The target was a PIN domain-containing protein from Nitrospirota, possibly a single domain of it. Its binding site consisted of helical surfaces and adjoining loops, and the binder was a 115-residue nanobody.

Target sequence: MVIIDTGPIVAFFDESEPSHEICKSTLKKIKVPLLTSWPVLTESFYLLGDWRKGQSELWDFIIAGGLNVYDIPSSDFGRLRDLMEKYSDKPMDLADATLVLIAEIQKIKTVFTLDRDDFYLYRPKHFTHFNIIPG

Starting nanobody: EVQLVESGGGLVQTGDSLRLSCAASGSDLWVYVMAWFRQAPGKQRELVARVQPFAPKDYADFAKVRFTISRDTAKQTVYLQMSSLRPEDTAVYYCAVVNQNKLYWGQGTQVTVSS

Predicted structure:
């Protein structure tokens, strides 16, 4: 699986985004399922802004099963808090914390993000670093 | 890219069965998900069922008992077996596939169930 962040989602579904073409070509190369979180989707729907600018297409993609959403159980909320505290000087937002948590639980090393500098700094429990795409 | 060819729709009576099919073809195929959606007049498009590798088949609540999705991976073809059809199943049924992480739609096939 590959974990996908807000930036690539928005850039793929909004053709006016500067990173649209690189995210489109990167998605074509991914031969494994995509996984994300509800905080990432909340940001993505907000940034797409309009039903016709990409929100409807994002919904269709999720509902079709092209993008999987990880349900974080309440037993893991303590770890989310600890991650946000650990990276409070960055700061780490909730969306990033959920992606790091998912990487720890599911043992997924690869993240699709446009925030390379941020994800370069995160150290999930089981890895020395993320494998960040686009590379 | 991918071309989708749907077939099997038509006019039937309440209680009848239909089998829809959709074949995906084209260059650079990497089809991860195959699915059926439907759109009744005046309603939003809704998922009927989907099939993806390494996961259970997924059905909308209305479809769980009466409909069966299946996939022939060698032919890149998805089927929807519909049984015990009801007038409320009247809709345009759309094949949908995720190919190389992009969603593609068929042209739709009309299913009409008369009382």
């Amino acid at each position: 699986m590959v974990i996908i962040d807000t930036g690539p989602i928005v850039a793929f579904f909004d053709e006016s985004e500067p990173s649209h073409e690189i995210c489109k070509s990167t998605l074509k190369k991914i031969k494994v399922p995509l996984l994300t979180s509800w905080p990432v989707l909340t940001e993505s729907f907000y940034l797409l802004g309009d039903w016709r600018k990409g929100q409807s297409e994002l919904w269709d993609f999720i509902i079709a099963g092209g993008l999987n959403v990880y349900d974080i159980p309440s037993s893991d909320f303590g770890r989310l808090r600890d991650l946000m505290e650990k990276y409070s000087d960055k700061p780490m937002d909730l969306a990033d914390a959920t992606l790091v948590l998912i990487a720890e639980i599911q043992k997924i090393k690869t993240v699709f993000t446009l925030d390379r500098d941020d994800f370069y700094l995160y150290r999930p429990k089981h890895f020395t670093h993320f494998n960040i795409i686009p590379g | 890219e991918v071309q989708l060819v749907e077939s099997g729709g038509g006019l039937v009576q309440t209680g009848d069965s239909l089998r829809l099919s959709c074949a995906a073809s084209g260059s650079d195929l990497w089809v991860y998900v195959m699915a059926w959606f439907r759109q009744a007049p005046g309603k939003q498009r809704e998922l009927v069922a989907r099939v993806q590798p390494f996961a259970p088949k997924d059905y909308a609540d209305f479809a769980k008992v009466r409909f069966t999705i299946s996939r022939d991976t060698a032919k890149q073809t998805v089927y929807l077996q519909m049984s015990s059809l009801r007038p409320e199943d009247t809709a345009v049924y759309y094949c949908a596939v995720v190919n190389q992480n992009k969603l593609y739609w068929g042209q739709g096939t009309q299913v009409t169930v008369s009382s």

Residues are numbered sequentially along each chain, not by an antibody scheme. On the target, the site took in F12, a stretch from L27 to L34 that includes the lysines K28 and K31, and a helix and loop running from D60 to N68. The nanobody met it with all three CDRs and part of its framework. All structures and outcomes here were computed, and none was confirmed by experiment. Each round mutated the best design so far, called the parent, and was judged against it.

Round 1 made Q100E and N101L in CDR3. Q100 had rested against target K28, while N101 had hydrogen-bonded to the backbone of target L27 and I30 and touched L27 and L34. The prediction was a far looser binder than the parent. No reliable pose emerged. Leucine cannot make the amide's hydrogen bonds, a plausible cause, although the two mutations were not separated.

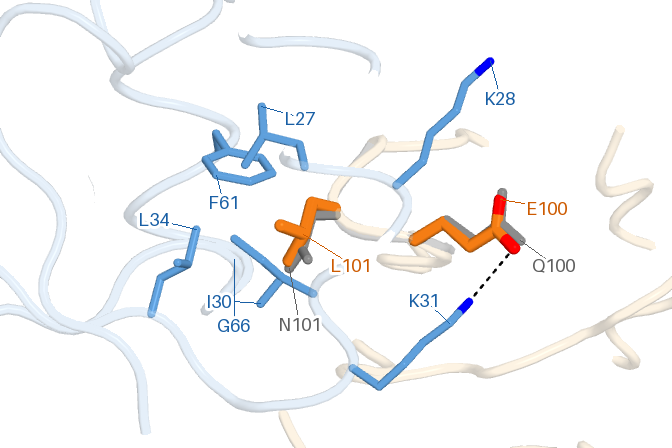
N101L and Q100E near target L27, K28, I30 and L34, with old side chains in gray, new ones in orange and target residues in blue. Each close-up shows one of several predicted models, with close polar atoms joined by dashes; the discussion ignores those that don't recur across predictions.

Round 2 paired R50Y in CDR2 with L103T in CDR3. R50 had hydrogen-bonded to the backbone of target I63 and touched G65, and L103 had lain against target D60, F61 and A64. The resulting nanobody was modelled as much weaker than the parent and could not be placed with confidence. Losing either arginine's backbone bond or leucine's nonpolar bulk could have been responsible.

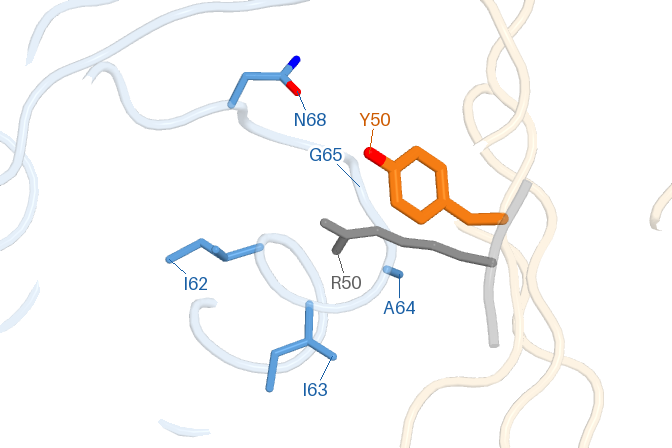
R50Y beside target I62, I63, A64 and G65.

Round 3 tried Q52I in CDR2 and V98L in CDR3. Q52 had only grazed target G65, whereas V98 had sat against target F61 and G66. Predicted affinity sank far below the parent's. With no dependable pose, the cause stayed open, though leucine's shape may have fitted poorly beside F61.

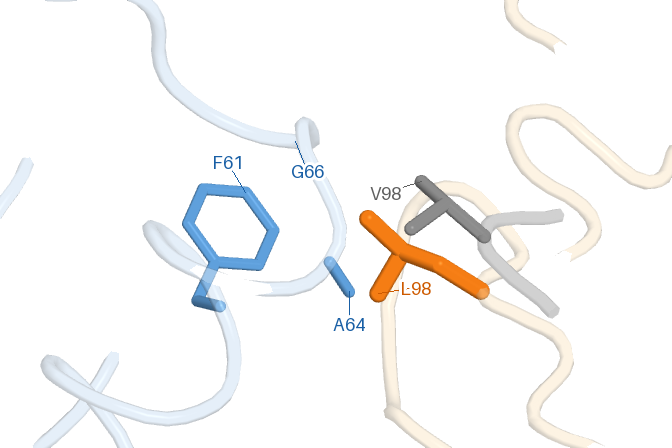
V98L among target F61, A64 and G66.

Round 4 combined Y32F in CDR1 with L103M. Y32 had touched target P33, and L103 had covered target D60, F61 and A64. This variant was expected to bind far more loosely than the parent, and its placement was uncertain. Both changes were chemically mild, but flexible methionine may have been a poor substitute for branched leucine against the helix.

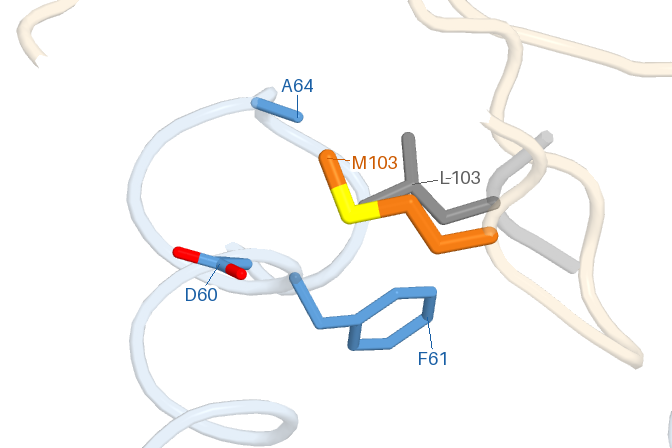
L103M next to target D60, F61 and A64.

Round 5 introduced D58L in CDR2 and K102L in CDR3. D58 had made no consistent target contact, and K102 had leaned on target F12. The result was a tighter predicted binder, which became the parent. L102 touched both F12 and K28 of the target, L58 still had no steady partner, and binder V98 lost contact with target F61. Leucine plausibly suited the aromatic ring and removed a positive charge near K28, though D58L may also have contributed.

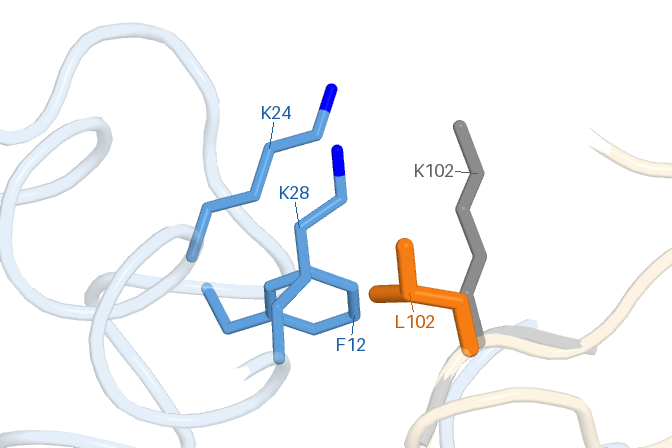
K102L with target F12, K24 and K28.

Round 6 made V98I and Q100L. In this parent, V98 had touched target G66 and Q100 had touched target K28. Computed affinity rose above the parent's, and both mutations were carried forward. I98 reached target F61 while keeping G66, and L100 lay against target K28 and K31. Isoleucine may have filled a gap while preserving valine's beta branch, and leucine may have suited the lysines' hydrocarbon stems. Neither could be credited alone.

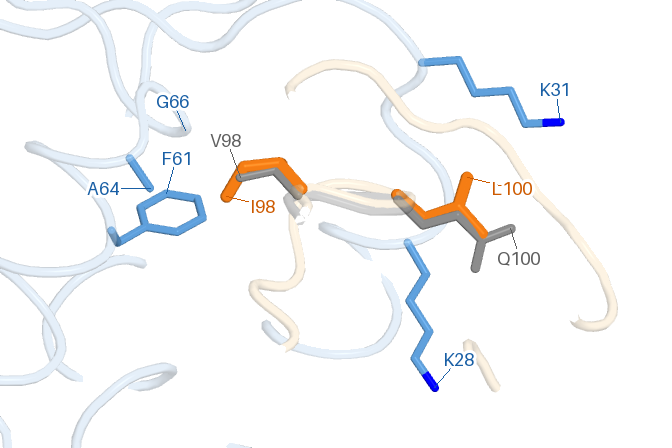
V98I and Q100L facing target K28, K31, F61 and G66.

Round 7 tested L100Y and L103G. L100 had spanned target K28 and K31, and L103 had rested on target D60 and F61. The forecast was much looser binding than the parent's, with no trustworthy pose. Glycine removed the side chain that had covered the helix, a likely cost, while the tyrosine's effect remained unknown.

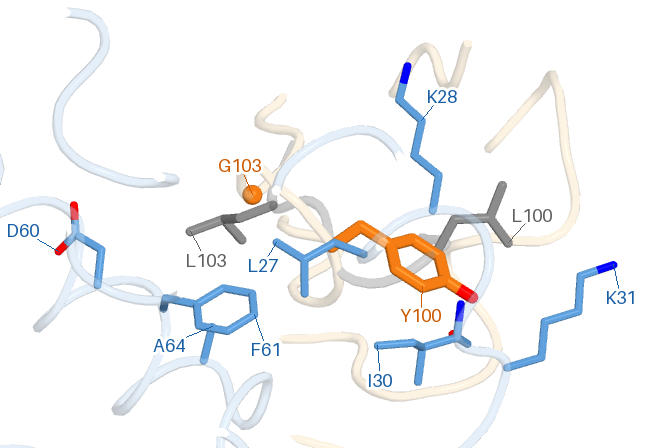
L100Y and L103G laid onto the parent's pose, near target K28, K31, D60 and F61.

Round 8 joined Y32F to R50L. Y32 had contacted target P33, and R50 had bonded to the backbone of target I63 while touching A64 and G65. The nanobody was predicted to be a looser binder than the parent. F32 now touched target V32, and L50 retained only A64. The missing backbone hydrogen bond offered the simplest explanation.

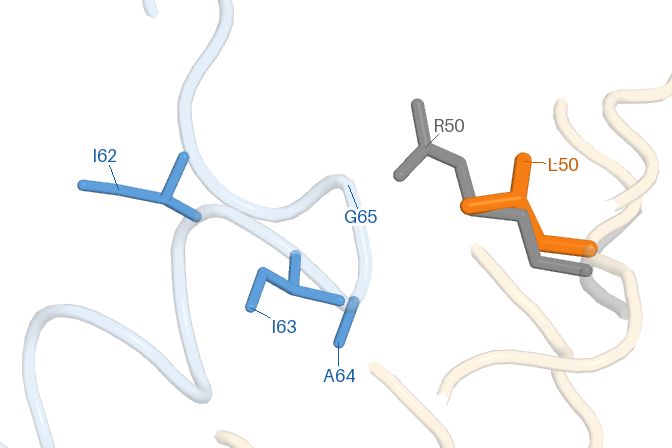
R50L alongside target I62 through G65.

Round 9 applied R50N and L103F, replacing the arginine bonded to target I63 and the leucine lying on target D60 and F61. Modelled affinity fell far below the parent's. N50 bonded to the backbone of target A64 instead, and F103 touched D60, F61 and A64. Elsewhere, binder F54 gained target P33 and binder I98 lost target G66. The shorter donor and larger ring may have shifted the nanobody into a poorer fit.

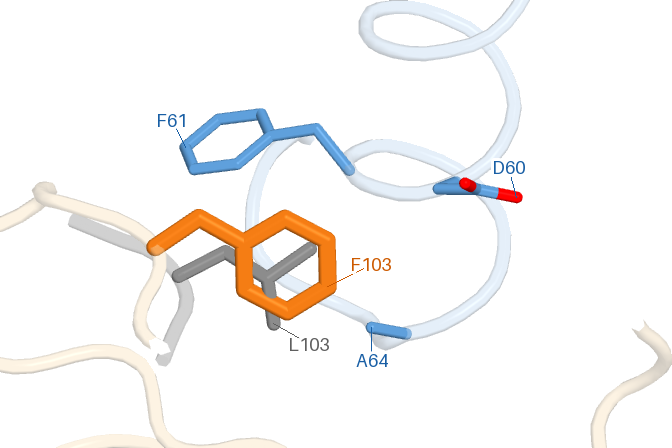
L103F against target D60, F61 and A64.

Round 10 made I98M and L102D. I98 had contacted target F61 and G66, and L102 had contacted target F12 and K28. The prediction pointed to a far weaker binder than the parent and gave no firm pose. Aspartate might have paired with K28, but placing a charge against F12 was probably costly, and methionine gave up isoleucine's compact shape.

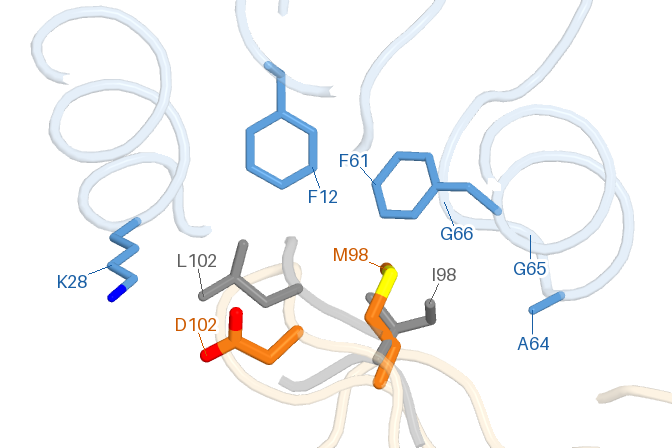
I98M and L102D near target F12, K28, F61 and G66.

Round 11 brought in R50W and L103Y. R50 had engaged target I63 through G65, and L103 had met target D60 and F61. The resulting binder was computed to be much looser than the parent. It had no convincing placement, so crowding of the helix by the large rings could only be suspected.

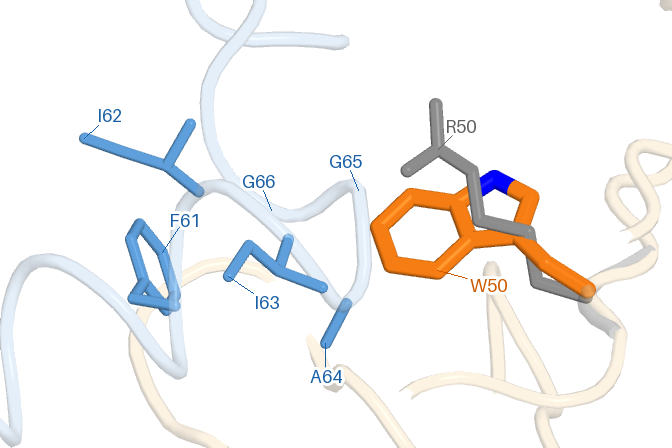
R50W superimposed on the parent's pose, with target F61 through G66.

Round 12 changed CDR1 with W30F and Y32F. W30 had lain on target K31 and V32, and Y32 on target P33. Predicted affinity stayed about level, and the parent was retained. F30 kept only K31, F32 kept P33, and the salt bridge from framework R45 to target D60 disappeared. Y32F thus looked tolerable, which pointed toward L103M and R50L as the liabilities in rounds 4 and 8.

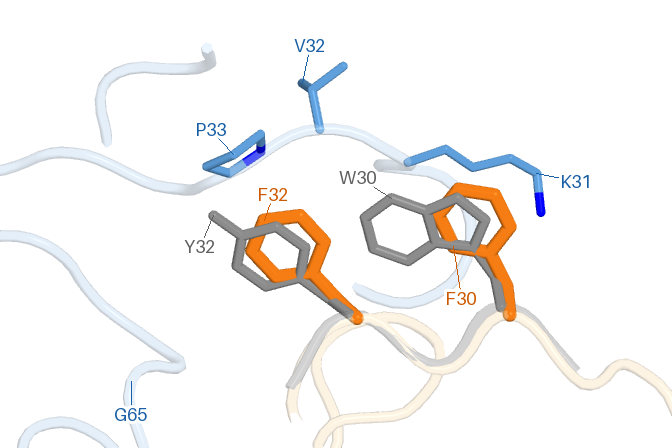
W30F and Y32F beside target K31, V32 and P33.

Round 13 paired W30S with L100E. W30 had touched target K31 and V32, and L100 had touched target K28 and K31. The variant was expected to bind on par with the parent, which stayed in place. S30 had no steady contact, while E100 kept K28 and formed a salt bridge with K31. Binder I98 traded target G66 for A64. Either the tryptophan mattered little or the salt bridge offset its loss. Glutamate's acceptance here also cast suspicion on N101L in round 1.

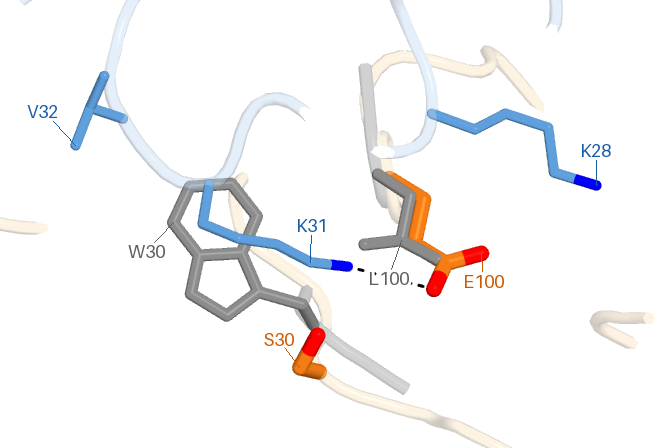
L100E and W30S around target K28, K31 and V32.

Round 14 tried Y32S and R50A, at the residues that had met target P33 and target I63 through G65, respectively. This gave a looser predicted binder than the parent. S32 lost steady contact and A50 only brushed target A64. Binder F54 picked up target P33, but I98 lost target G66 and N101 lost target L34. Trimming these side chains may have unsettled CDR3 as well as removing the bond to I63.

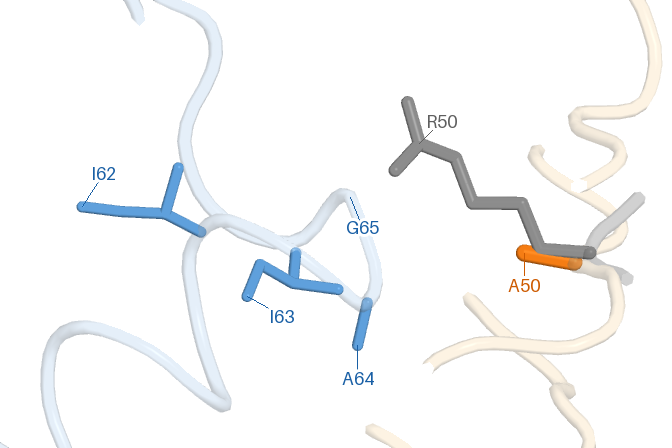
R50A next to target I62 through G65.

Round 15 combined R50N with L100K. R50 had bonded to the backbone of target I63, and L100 had covered target K28 and K31. Computed affinity dropped below the parent's. N50 again bonded to the backbone of target A64, K100 kept only K28, and binder I98 gained A64. Asparagine probably lacked arginine's reach, and the target's lysines may have repelled the new one. The steeper fall in round 9, which shared R50N, suggested that L103F carried its own cost.

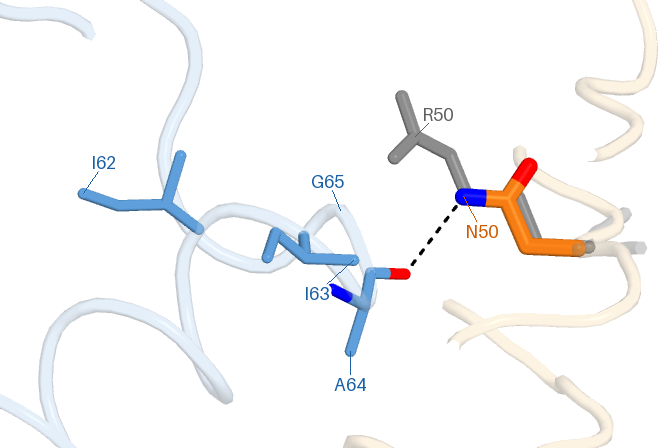
R50N facing target I62 through G65.

Round 16 made W30M and N101S. W30 had rested on target K31 and V32, and N101 had bonded to the backbone of target L27 and I30 while touching L34. The forecast was a far looser binder than the parent. M30 kept K31. S101 still touched L27 and bonded to I30, but lost the L27 bond and the L34 contact, and binder L100 lost target K28. Since position 30 had tolerated other changes, serine's failure to bridge the backbone was the likelier cause.

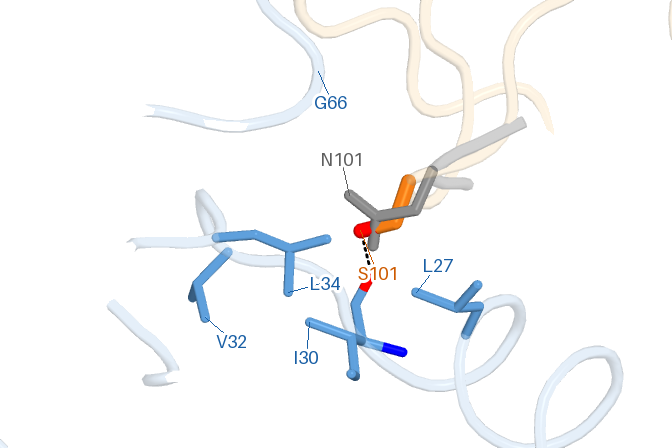
N101S among target L27, I30, V32 and L34.

Round 17 introduced F54D and A55G in CDR2, where neither old residue had held a steady target contact. The resulting nanobody was predicted to bind more tightly and became the parent. Neither new residue made steady contact, but binder R50 gained a hydrogen bond to the backbone of target I62, and I98 gained target A64. Direct contacts did not explain the gain; a change in the loop's shape may have positioned R50 better.

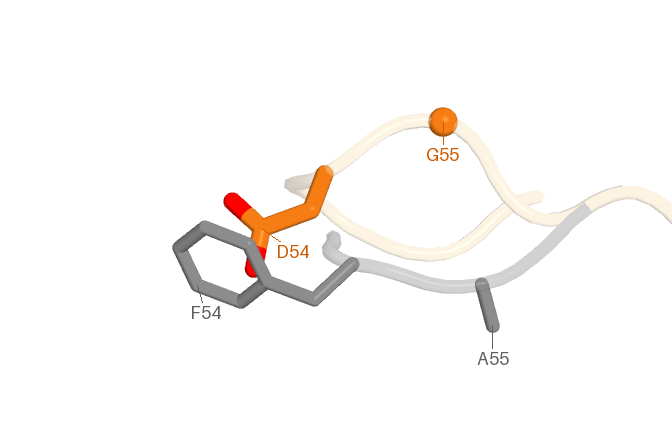
F54D and A55G, with no target residue close enough to be drawn.

Round 18 tested Y32F and L103H. Y32 had touched target P33, and L103 had lain on target D60 and F61. Predicted affinity sank far below the parent's, and no reliable pose was found. Given round 12, the polar histidine ring in place of leucine was the more probable cause.

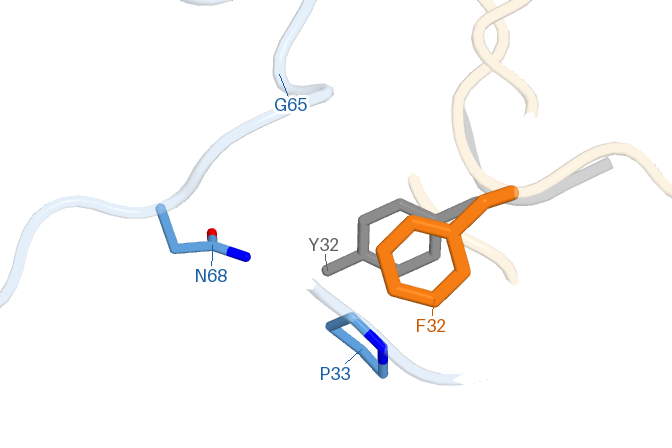
Y32F overlaid on the parent's pose, near target P33, G65 and N68.

The best design came from round 17 and carried F54D, A55G, D58L, V98I, Q100L and K102L. It was predicted to bind far better than the starting nanobody, with a confidently modelled interface.

Final sequence: EVQLVESGGGLVQTGDSLRLSCAASGSDLWVYVMAWFRQAPGKQRELVARVQPDGPKLYADFAKVRFTISRDTAKQTVYLQMSSLRPEDTAVYYCAVINLNLLYWGQGTQVTVSS

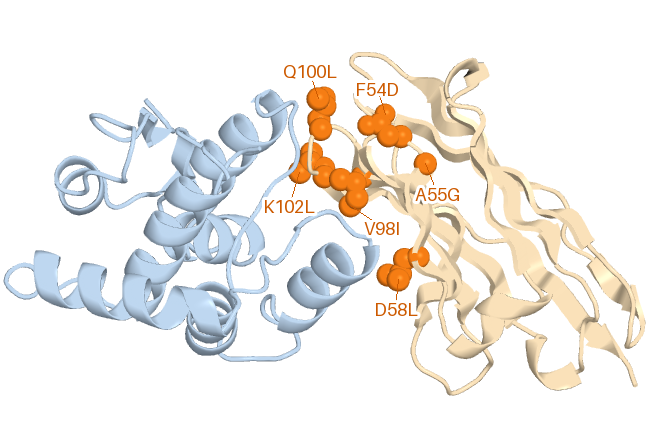
The whole final complex, with the target in pale blue, the binder in pale orange and side chains that differ from the start as orange spheres.

Overall, the predictions favored a binder that hydrogen-bonded to the target's backbone and surrounded those bonds with branched aliphatic side chains. The polar anchors appeared to be R50, reaching target I62 and I63, and N101, bridging target L27 and I30. The preferred nonpolar set was I98 against target F61, A64 and G66, L100 along K28 and K31, L102 on F12 and K28, and L103 on D60 and F61. Framework F37, R45, L47 and W105 also met the target helix but were never varied. CDR1 seemed more forgiving, especially at position 30, glutamate looked acceptable at 100, and the D54 and G55 pair appeared to help indirectly.

The predictions argued against replacing binder R50, N101 or L103. Every variant lacking L103 was modelled as far weaker, whether the substitute was small, flexible or aromatic. Leucine or methionine at 98, lysine or tyrosine at 100, and charge at 102 also looked unfavorable, though less certainly, because every mutation was tested alongside another.